Interviewer: The target is a DUF433 domain-containing protein from a Poribacteria bacterium.

Target sequence: MKKSMNKVNKMPKRTYKRVNLGKYIVADPYICHGKPTFKGTRKMVHCLIEAFESGFSIDELVDEAELPRAAIVEAIELAAKAVKKYYSVPYPKPKPIEEVIKEEAASSGGVTAGDKG

Starting minibinder: SARRYVMRLYLYMTFSDSEKDAIRRFVKKVGDAEKARRYMRLFLEQKDYFDLDLDPEEMERLLEEAIREVQ

Backbone model:
């Protein structure tokens, strides 16, 4: 097989899915090895976040990266969601209000809540 | 700082229609030929981090061309 059939026969591109992450941001497996980028560019979201760490302001990034301000805000929102999603630890779930009310009714009949050490 | 200018070069390289235009813009922003050369070397050392498929010899050639045109 000597023709450009390689793009058809050997690499079924449809097994790697593009993920839309917002209005301005996409993770495309064929762009930057699937790292999130701004749509229509090879500008990686995590590098934009690093630019803030290096001292850039939003206004500087609007000008020098030529991104809409809304795109930069979306990148910050995505980063905040990722921090929450990937670095949260297990926590005691809040009790349903019905359970709280039931527990308070049961405890008001005999003792204070002074069972604390 | 050097890292700030390395990030600036990255931003220009991922925005501009051509590497030549990105490098010209970068040289104007740095304003000093020796600093521009140093920052380009630092940037090229990190090309894998930036996920850029760059030819270092071509980048350095374009840098010297831009230095002559801007400086």
């Amino acid at each position: 097989m000597k023709k450009s059939m390689n793009k058809v026969n050997k690499m079924p591109k449809r097994t790697y899915k593009r993920v839309n992450l917002g209005k301005y941001i996409v993770a495309d497996p064929y762009i930057c090895h699937g790292k999130p980028t701004f749509k229509g560019t090879r500008k990686m979201v995590h590098c934009l976040i690093e630019a803030f760490e290096s001292g850039f302001s939003i206004d500087e990034l609007v000008d020098e990266a030529e991104l809409p301000r809304a795109a930069i805000v979306e990148a910050i929102e995505l980063a905040a969601k990722a921090v929450k999603k990937y670095y949260s630890v297990p926590y005691p779930k809040p009790k349903p209000i019905e359970e709280v009310i039931k527990e308070e009714a049961a405890s008001s009949g005999g003792v204070t809540a002074g069972d604390k050490g | 700082s050097a890292r700030r200018y390395v990030m600036r070069l990255y931003l220009y390289m991922t925005f501009s229609d051509s590497e030549k235009d990105a490098i010209r813009r970068f040289v104007k922003k740095v304003g000093d030929a020796e600093k521009a050369r140093r920052y380009m070397r630092l940037f090229l050392e990190q090309k894998d981090y930036f996920d850029l498929d760059l030819d270092p010899e071509e980048m350095e050639r374009l840098l010297e061309e831009a230095i002559r045109e801007v400086q």

Designer: The structures here are models, so every effect on binding is a prediction rather than a measurement.

Interviewer: Is the R38E mutant likely to gain or lose affinity?

Designer: Likely neither; predicted affinity holds. Binder position 38, in helix 3, has no steady contact with the target as arginine or glutamate, which probably explains why the charge reversal is tolerated. The starting design remains the incumbent.

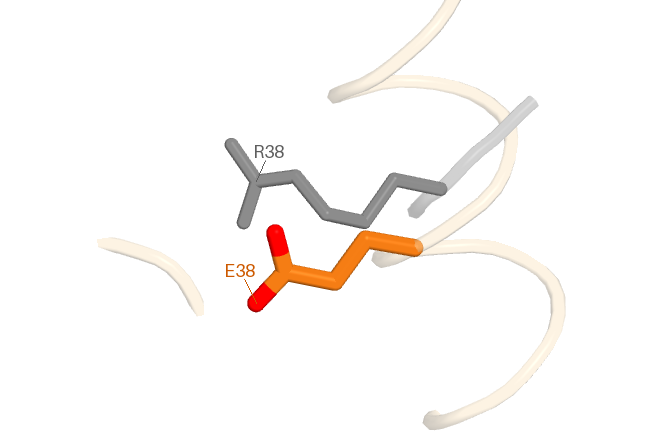
R38E, with no target residue near enough to draw; close-ups show the old side chain in gray, the new in orange and target residues in blue. Throughout, dashed lines are the polar contacts of just the one model drawn; only those that persist from model to model count as bonds in the text.

Interviewer: Should R8N go into affinity maturation?

Designer: It's optional; modeled binding seems unaffected. Arg8, in binder helix 1, lies against target Phe56 and forms a salt bridge with Glu64. Asparagine keeps only the Phe56 contact, so that bridge looks dispensable. The incumbent stays.

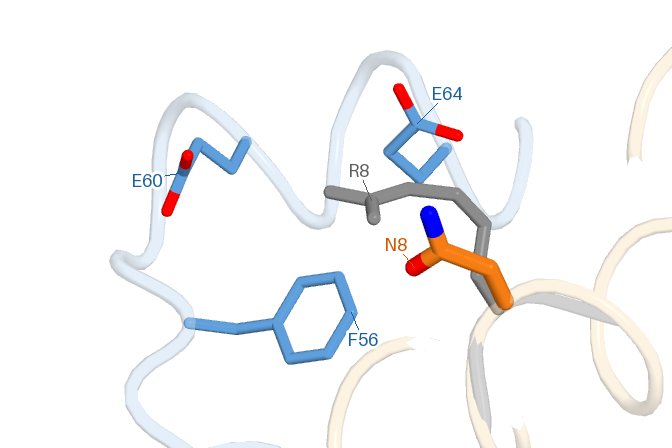
R8N with target Phe56, Glu60 and Glu64.

Interviewer: Briefly, R3K and binding?

Designer: No predicted effect. Arg3, near the start of binder helix 1, pairs with target Glu50, whereas lysine pairs with Glu53 and rests against Ser54. Either positive side chain apparently finds an acidic partner here. Arg3 is retained.

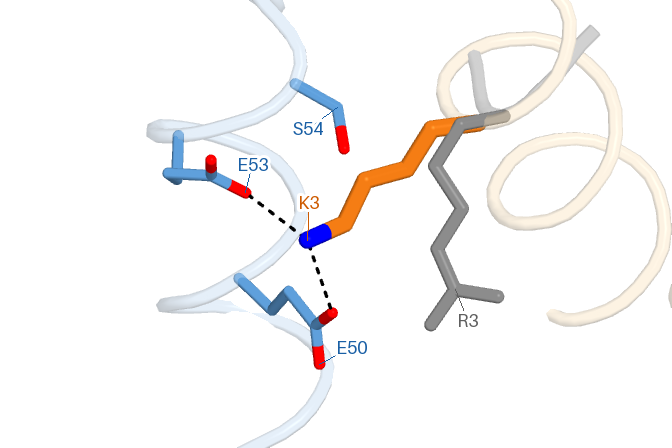
R3K with target Glu50, Glu53 and Ser54.

Interviewer: If Y49H were the only difference from the incumbent, would binding remain the same?

Designer: Yes, it is expected to. Tyr49, in binder helix 3, both leans on target Glu50 and hydrogen-bonds to it. The smaller histidine ring preserves the bond without the packing. The incumbent is unchanged.

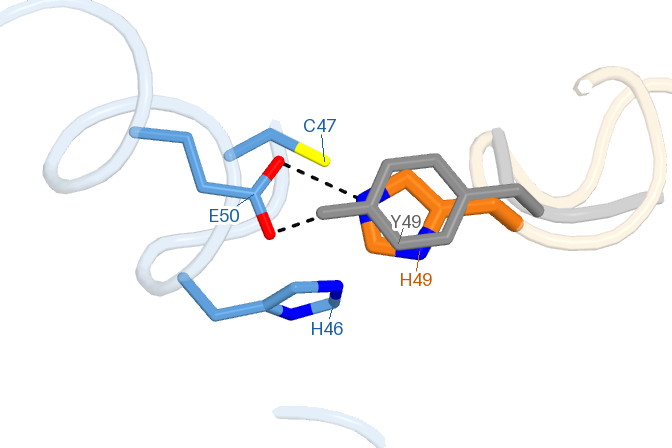
Y49H with target His46, Cys47 and Glu50.

Interviewer: And would Y49D gain or lose affinity?

Designer: Probably neither, in the prediction. Aspartate gives up both interactions with target Glu50 and only grazes His46. I infer that even the hydrogen bond histidine preserved contributes little. Tyr49 stays.

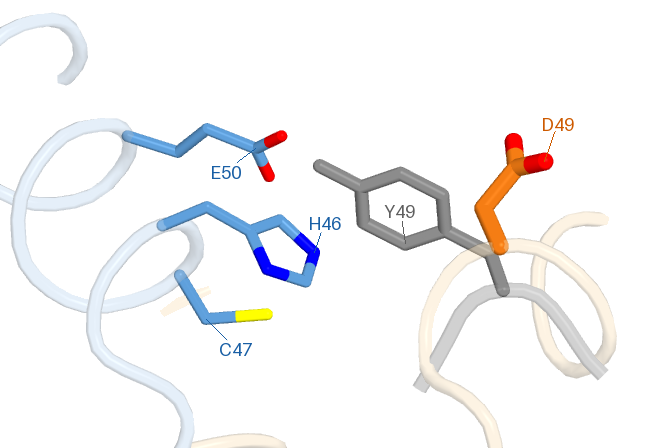
Y49D with target His46, Cys47 and Glu50.

Interviewer: Does F15Q belong in a maturation round?

Designer: Yes; it seems to boost predicted binding greatly. Phe15, in the loop after binder helix 1, sits against target Glu66. Glutamine keeps that contact, lies along Lys43, and hydrogen-bonds to Lys43 and the Glu64 backbone. These charged surroundings plausibly suit an amide better than a large, greasy ring, though the new bonds and the ring's removal could each be responsible. This mutant becomes the incumbent.

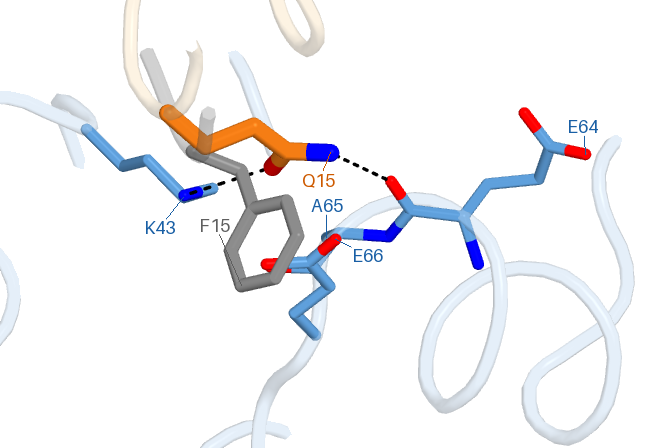
F15Q with target Lys43, Glu64, Ala65 and Glu66.

Interviewer: In short, what do Q15L and F50Y together do to binding?

Designer: They impair it severely in the model. Leucine still touches target Lys43 and Glu66 but cannot make glutamine's side-chain hydrogen bonds. In binder helix 3, Phe50 contacts target Cys47, while tyrosine contacts His33 instead. Binder Met7 loses Cys47 too. Returning a hydrophobic group to position 15 may be costly, but I can't separate the two substitutions. Neither is kept.

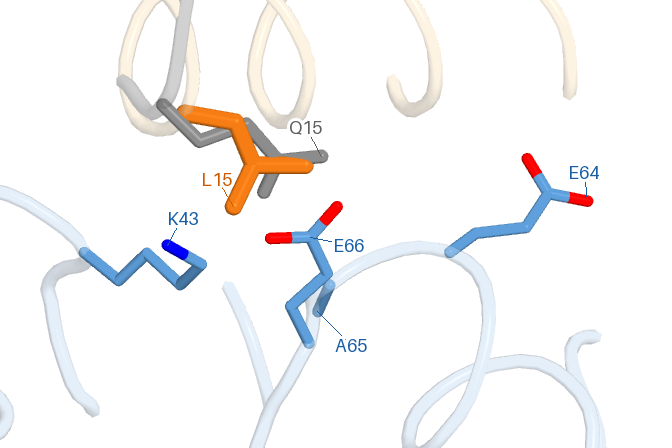
Q15L with target Lys43, Glu64, Ala65 and Glu66.

Interviewer: With R25K as the only change, would binding stay the same?

Designer: Yes, as computed. Arg25 reaches from binder helix 2 to form a salt bridge with target Glu66, while the shorter lysine finds no lasting partner. The bridge seems to add little, and the incumbent stands.

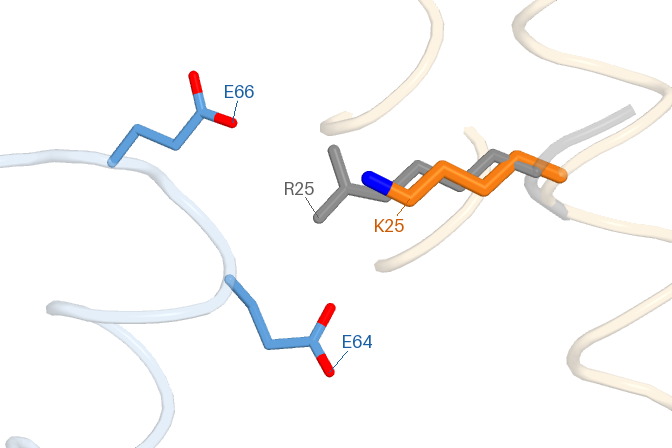
R25K with target Glu64 and Glu66.

Interviewer: How do you assess R4K, a gain or a loss of affinity?

Designer: A likely gain, by prediction. Arg4, in binder helix 1, lies against target Ser54 and Phe56, hydrogen-bonds to the Gly55 backbone and pairs with Glu60. Lysine does all of that and also settles against Gly55. Elsewhere, binder Leu11 gains contact with target Phe56, while binder Lys29 loses its bridge to target Glu64. The slimmer tip may fit this turn better, although such small differences don't fully explain the gain. This is the new incumbent.

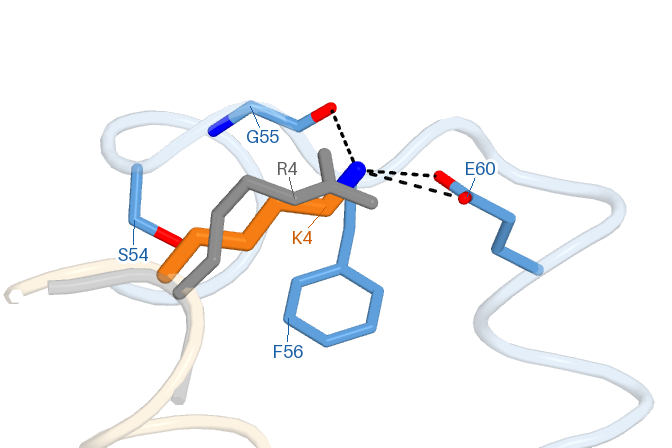
R4K with target Ser54, Gly55, Phe56 and Glu60.

Interviewer: Should Y10H be taken into maturation?

Designer: No; it seems to undermine predicted binding badly. Tyr10, in binder helix 1, hydrogen-bonds to the backbone of target Arg42 and Met44 and nestles against Met44 and Cys47. Histidine retains only the Cys47 contact. It is probably too short to reach the backbone groups that tyrosine's hydroxyl can. Tyr10 stays.

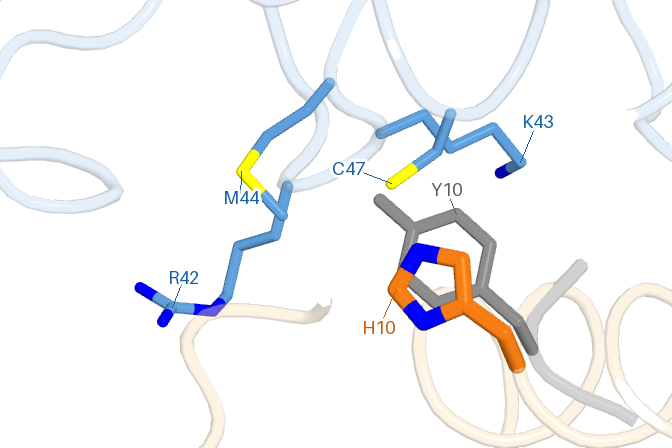
Y10H with target Arg42, Lys43, Met44 and Cys47.

Interviewer: Briefly, D51Q and binding?

Designer: It impairs predicted binding. Asp51, in the loop after binder helix 3, fits against target Cys32, His33, Lys35 and Met44. It hydrogen-bonds to His33, forms a salt bridge with Lys35, and bonds to Arg42 through its backbone. Glutamine preserves everything except the interactions with Lys35, which suggests that the negative charge matters. The incumbent keeps Asp51.

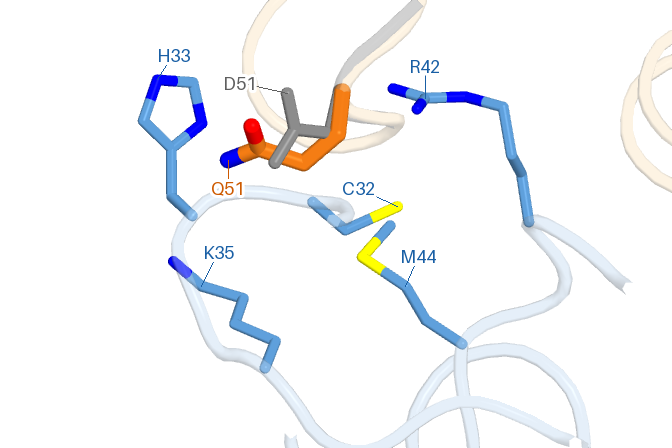
D51Q with target Cys32, His33, Lys35, Arg42 and Met44.

Interviewer: If T14S and S16P were the only differences, would binding be unchanged?

Designer: Yes, that is the expectation. Thr14, at the end of binder helix 1, touches target Arg42 and Lys43, bonding to Lys43 through both side chain and backbone. Serine loses Arg42 and the backbone bond, but its hydroxyl still engages Lys43, which may be enough. Binder loop position 16 makes no stable contact as serine or proline. Neither substitution carries forward.

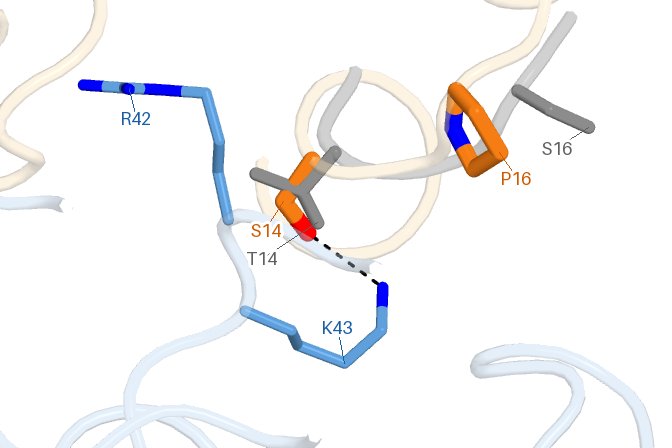
T14S and S16P with target Arg42 and Lys43.

Interviewer: Is the R3E mutant likely to gain affinity or lose it?

Designer: It is predicted to lose affinity. In the incumbent, binder Arg3 pairs with target Glu53 and rests on Ser54. Glutamate loses the bridge and merely brushes Ser54. Since lysine is tolerated, the likely problem is replacing a positive charge with a negative one beside an acidic patch. Arg3 remains.

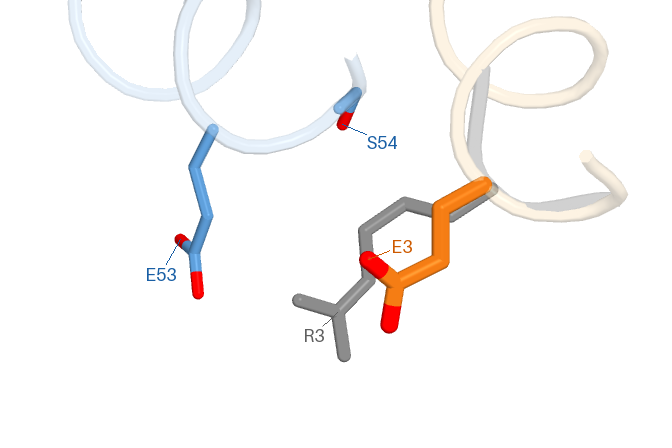
R3E with target Glu53 and Ser54.

Interviewer: Should Q15W with Y49Q go into the maturation round?

Designer: No; the pair seems to weaken modeled binding sharply. Tryptophan spreads over target Lys43, Glu64 and Ala65, without glutamine's bond to the Glu64 backbone, and Gln49 loses tyrosine's hold on target Glu50. The whole binder shifts, and its Lys4 no longer bonds to target Gly55. Position 49 tolerates other substitutions, so I suspect the bulky tryptophan, but this mutant doesn't isolate it. The incumbent stays.

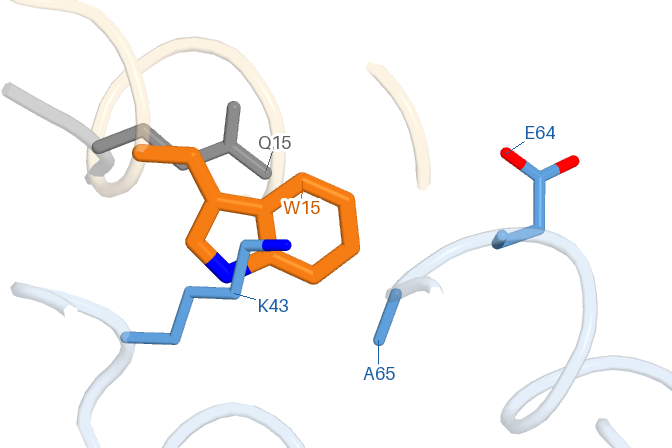
Q15W with target Lys43, Glu64 and Ala65, the old binder laid onto the new pose.

Interviewer: M7I plus K29M and binding?

Designer: Predicted binding suffers. Met7, in binder helix 1, extends across target Cys47, Glu50 and Ala51, while isoleucine reaches Ala51 and Phe56. Lys29, in binder helix 2, only skims target Glu64, and methionine there has no steady partner. Binder Tyr12 also loses its hydrogen bond to target Glu64. A short, branched residue may cover Met7's patch poorly, though either substitution could contribute. Both are dropped.

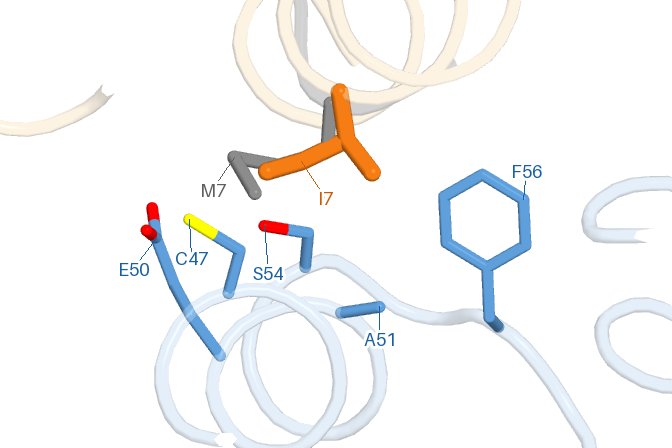
M7I with target Cys47, Glu50, Ala51, Ser54 and Phe56.

Interviewer: Were M7E and D51E the only changes, would binding remain the same?

Designer: No, it is expected to decrease. Binder Glu7 keeps the contact with target Ala51, loses Cys47 and brings a negative charge close to Glu50. Binder Glu51 preserves aspartate's hydrogen bonds and its bridge to target Lys35, though it no longer packs against that lysine. Repulsion and lost coverage at position 7 are the more plausible causes, but the longer acid at 51 may share the cost. The incumbent holds.

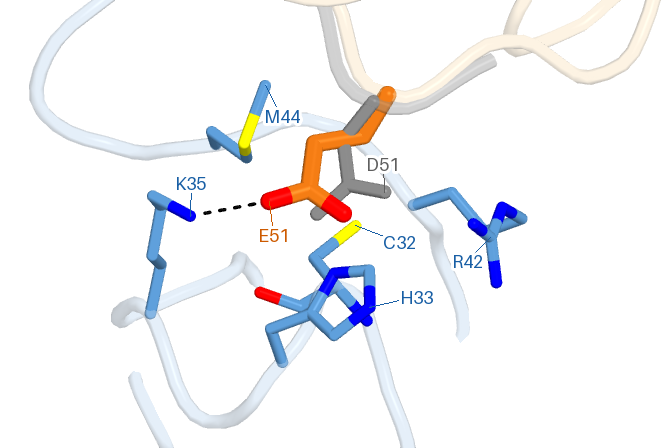
D51E with target Cys32, His33, Lys35, Arg42 and Met44.

Interviewer: Would a mutant carrying M13L and Q15G gain or lose affinity?

Designer: It is likely to gain, according to the model. Position 13, in binder helix 1, has no steady target contact before or after. Gly15 gives up glutamine's bond to the backbone of target Glu64 and scarcely meets Lys43 and Glu66. However, binder Ser16 now hydrogen-bonds to target Glu66 through its backbone and side chain, and binder Arg25 pairs with target Asp63.

Glycine may let the loop settle closer, although Leu13 could help indirectly. Glutamine's bonds evidently aren't essential, so avoiding hydrophobic bulk at 15 may be the common thread. Both substitutions enter the incumbent.

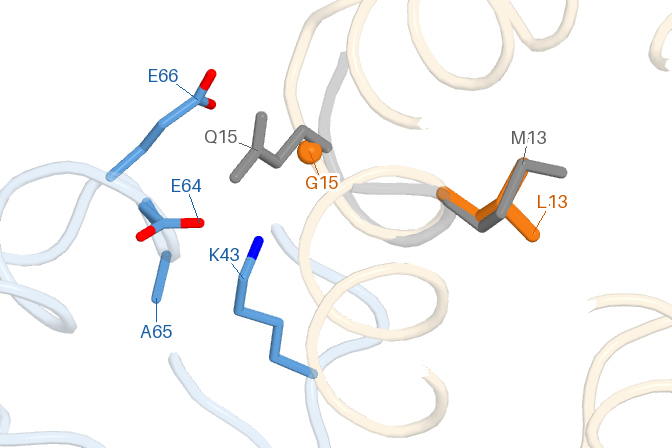
Q15G and M13L with target Lys43, Glu64, Ala65 and Glu66.

Interviewer: Should K29A and L52R go into maturation?

Designer: No; together they seem to undermine predicted binding. Ala29 removes only a marginal contact with target Glu64. In the binder loop, Leu52 just grazes target Arg42, and arginine puts a second positive charge beside it. Neighboring binder Asp51 also stops packing against target Lys35. Repulsion is a reasonable guess, though neither substitution appears alone. The incumbent is retained.

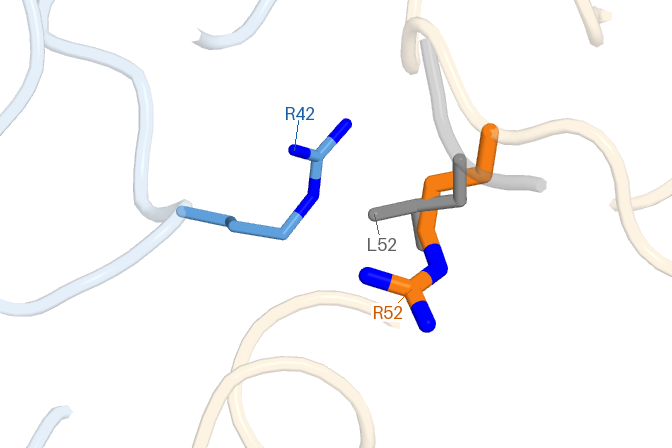
L52R with target Arg42.

Interviewer: Briefly, S16P with R38E and binding?

Designer: No effect is predicted. Binder Pro16 cannot donate serine's hydrogen bonds to target Glu66 and rests against it instead, while binder Arg25 switches from target Asp63 to Glu66. Binder position 38 again makes no steady contact. The new interactions may compensate, or Ser16's bonds may matter less than they appear to. Neither substitution is adopted.

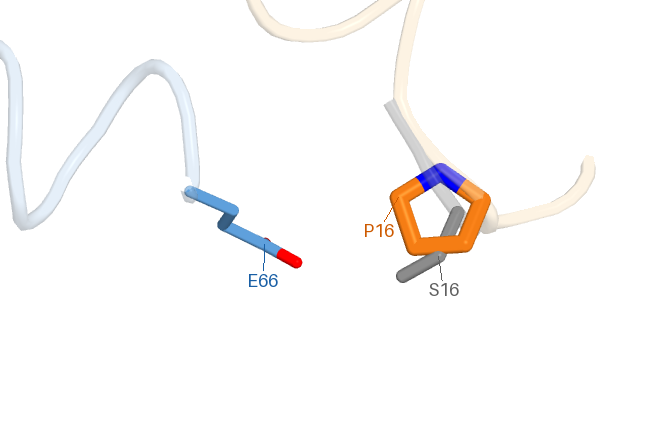
S16P with target Glu66.

Interviewer: Which design comes out best overall?

Designer: The incumbent with R4K, M13L and F15G, the glycine arriving by way of glutamine. It is predicted to bind far better than the starting design, and its modeled interface is confident.

Final sequence: SARKYVMRLYLYLTGSDSEKDAIRRFVKKVGDAEKARRYMRLFLEQKDYFDLDLDPEEMERLLEEAIREVQ

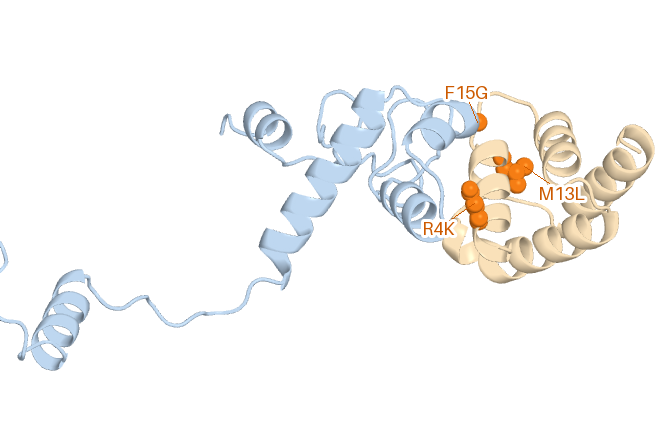
The final complex, with the target in pale blue, the binder in pale orange and side chains that differ from the start as orange spheres.

Interviewer: What does this target want from a binder?

Designer: The predictions favor an interface built on binder helix 1, supported by the loop after helix 3. They favor tyrosine at 10, reaching the backbone of target Arg42 and Met44, and aspartate at 51, facing target His33 and Lys35. Toward the target's acidic side, they favor a positive residue at 3 and lysine at 4. Methionine at 7 appears to suit target Cys47 and Ala51, though that evidence comes from paired substitutions. Binder Leu11, Tyr12 and Phe50 also make contacts, but their individual importance is untested.

At binder position 15, the predictions favor glutamine or, alongside Leu13, glycine. Positions 8, 14, 16, 25, 38 and 49 tolerate the substitutions tried, apart from the unresolved Y49Q, so a modeled salt bridge or hydrogen bond need not be important. They argue against shortening Tyr10, neutralizing Asp51 or placing an acid at 3. More tentatively, they disfavor large hydrophobic residues at 15, an acid at 7 beside target Glu50, and a positive charge at 52 beside target Arg42.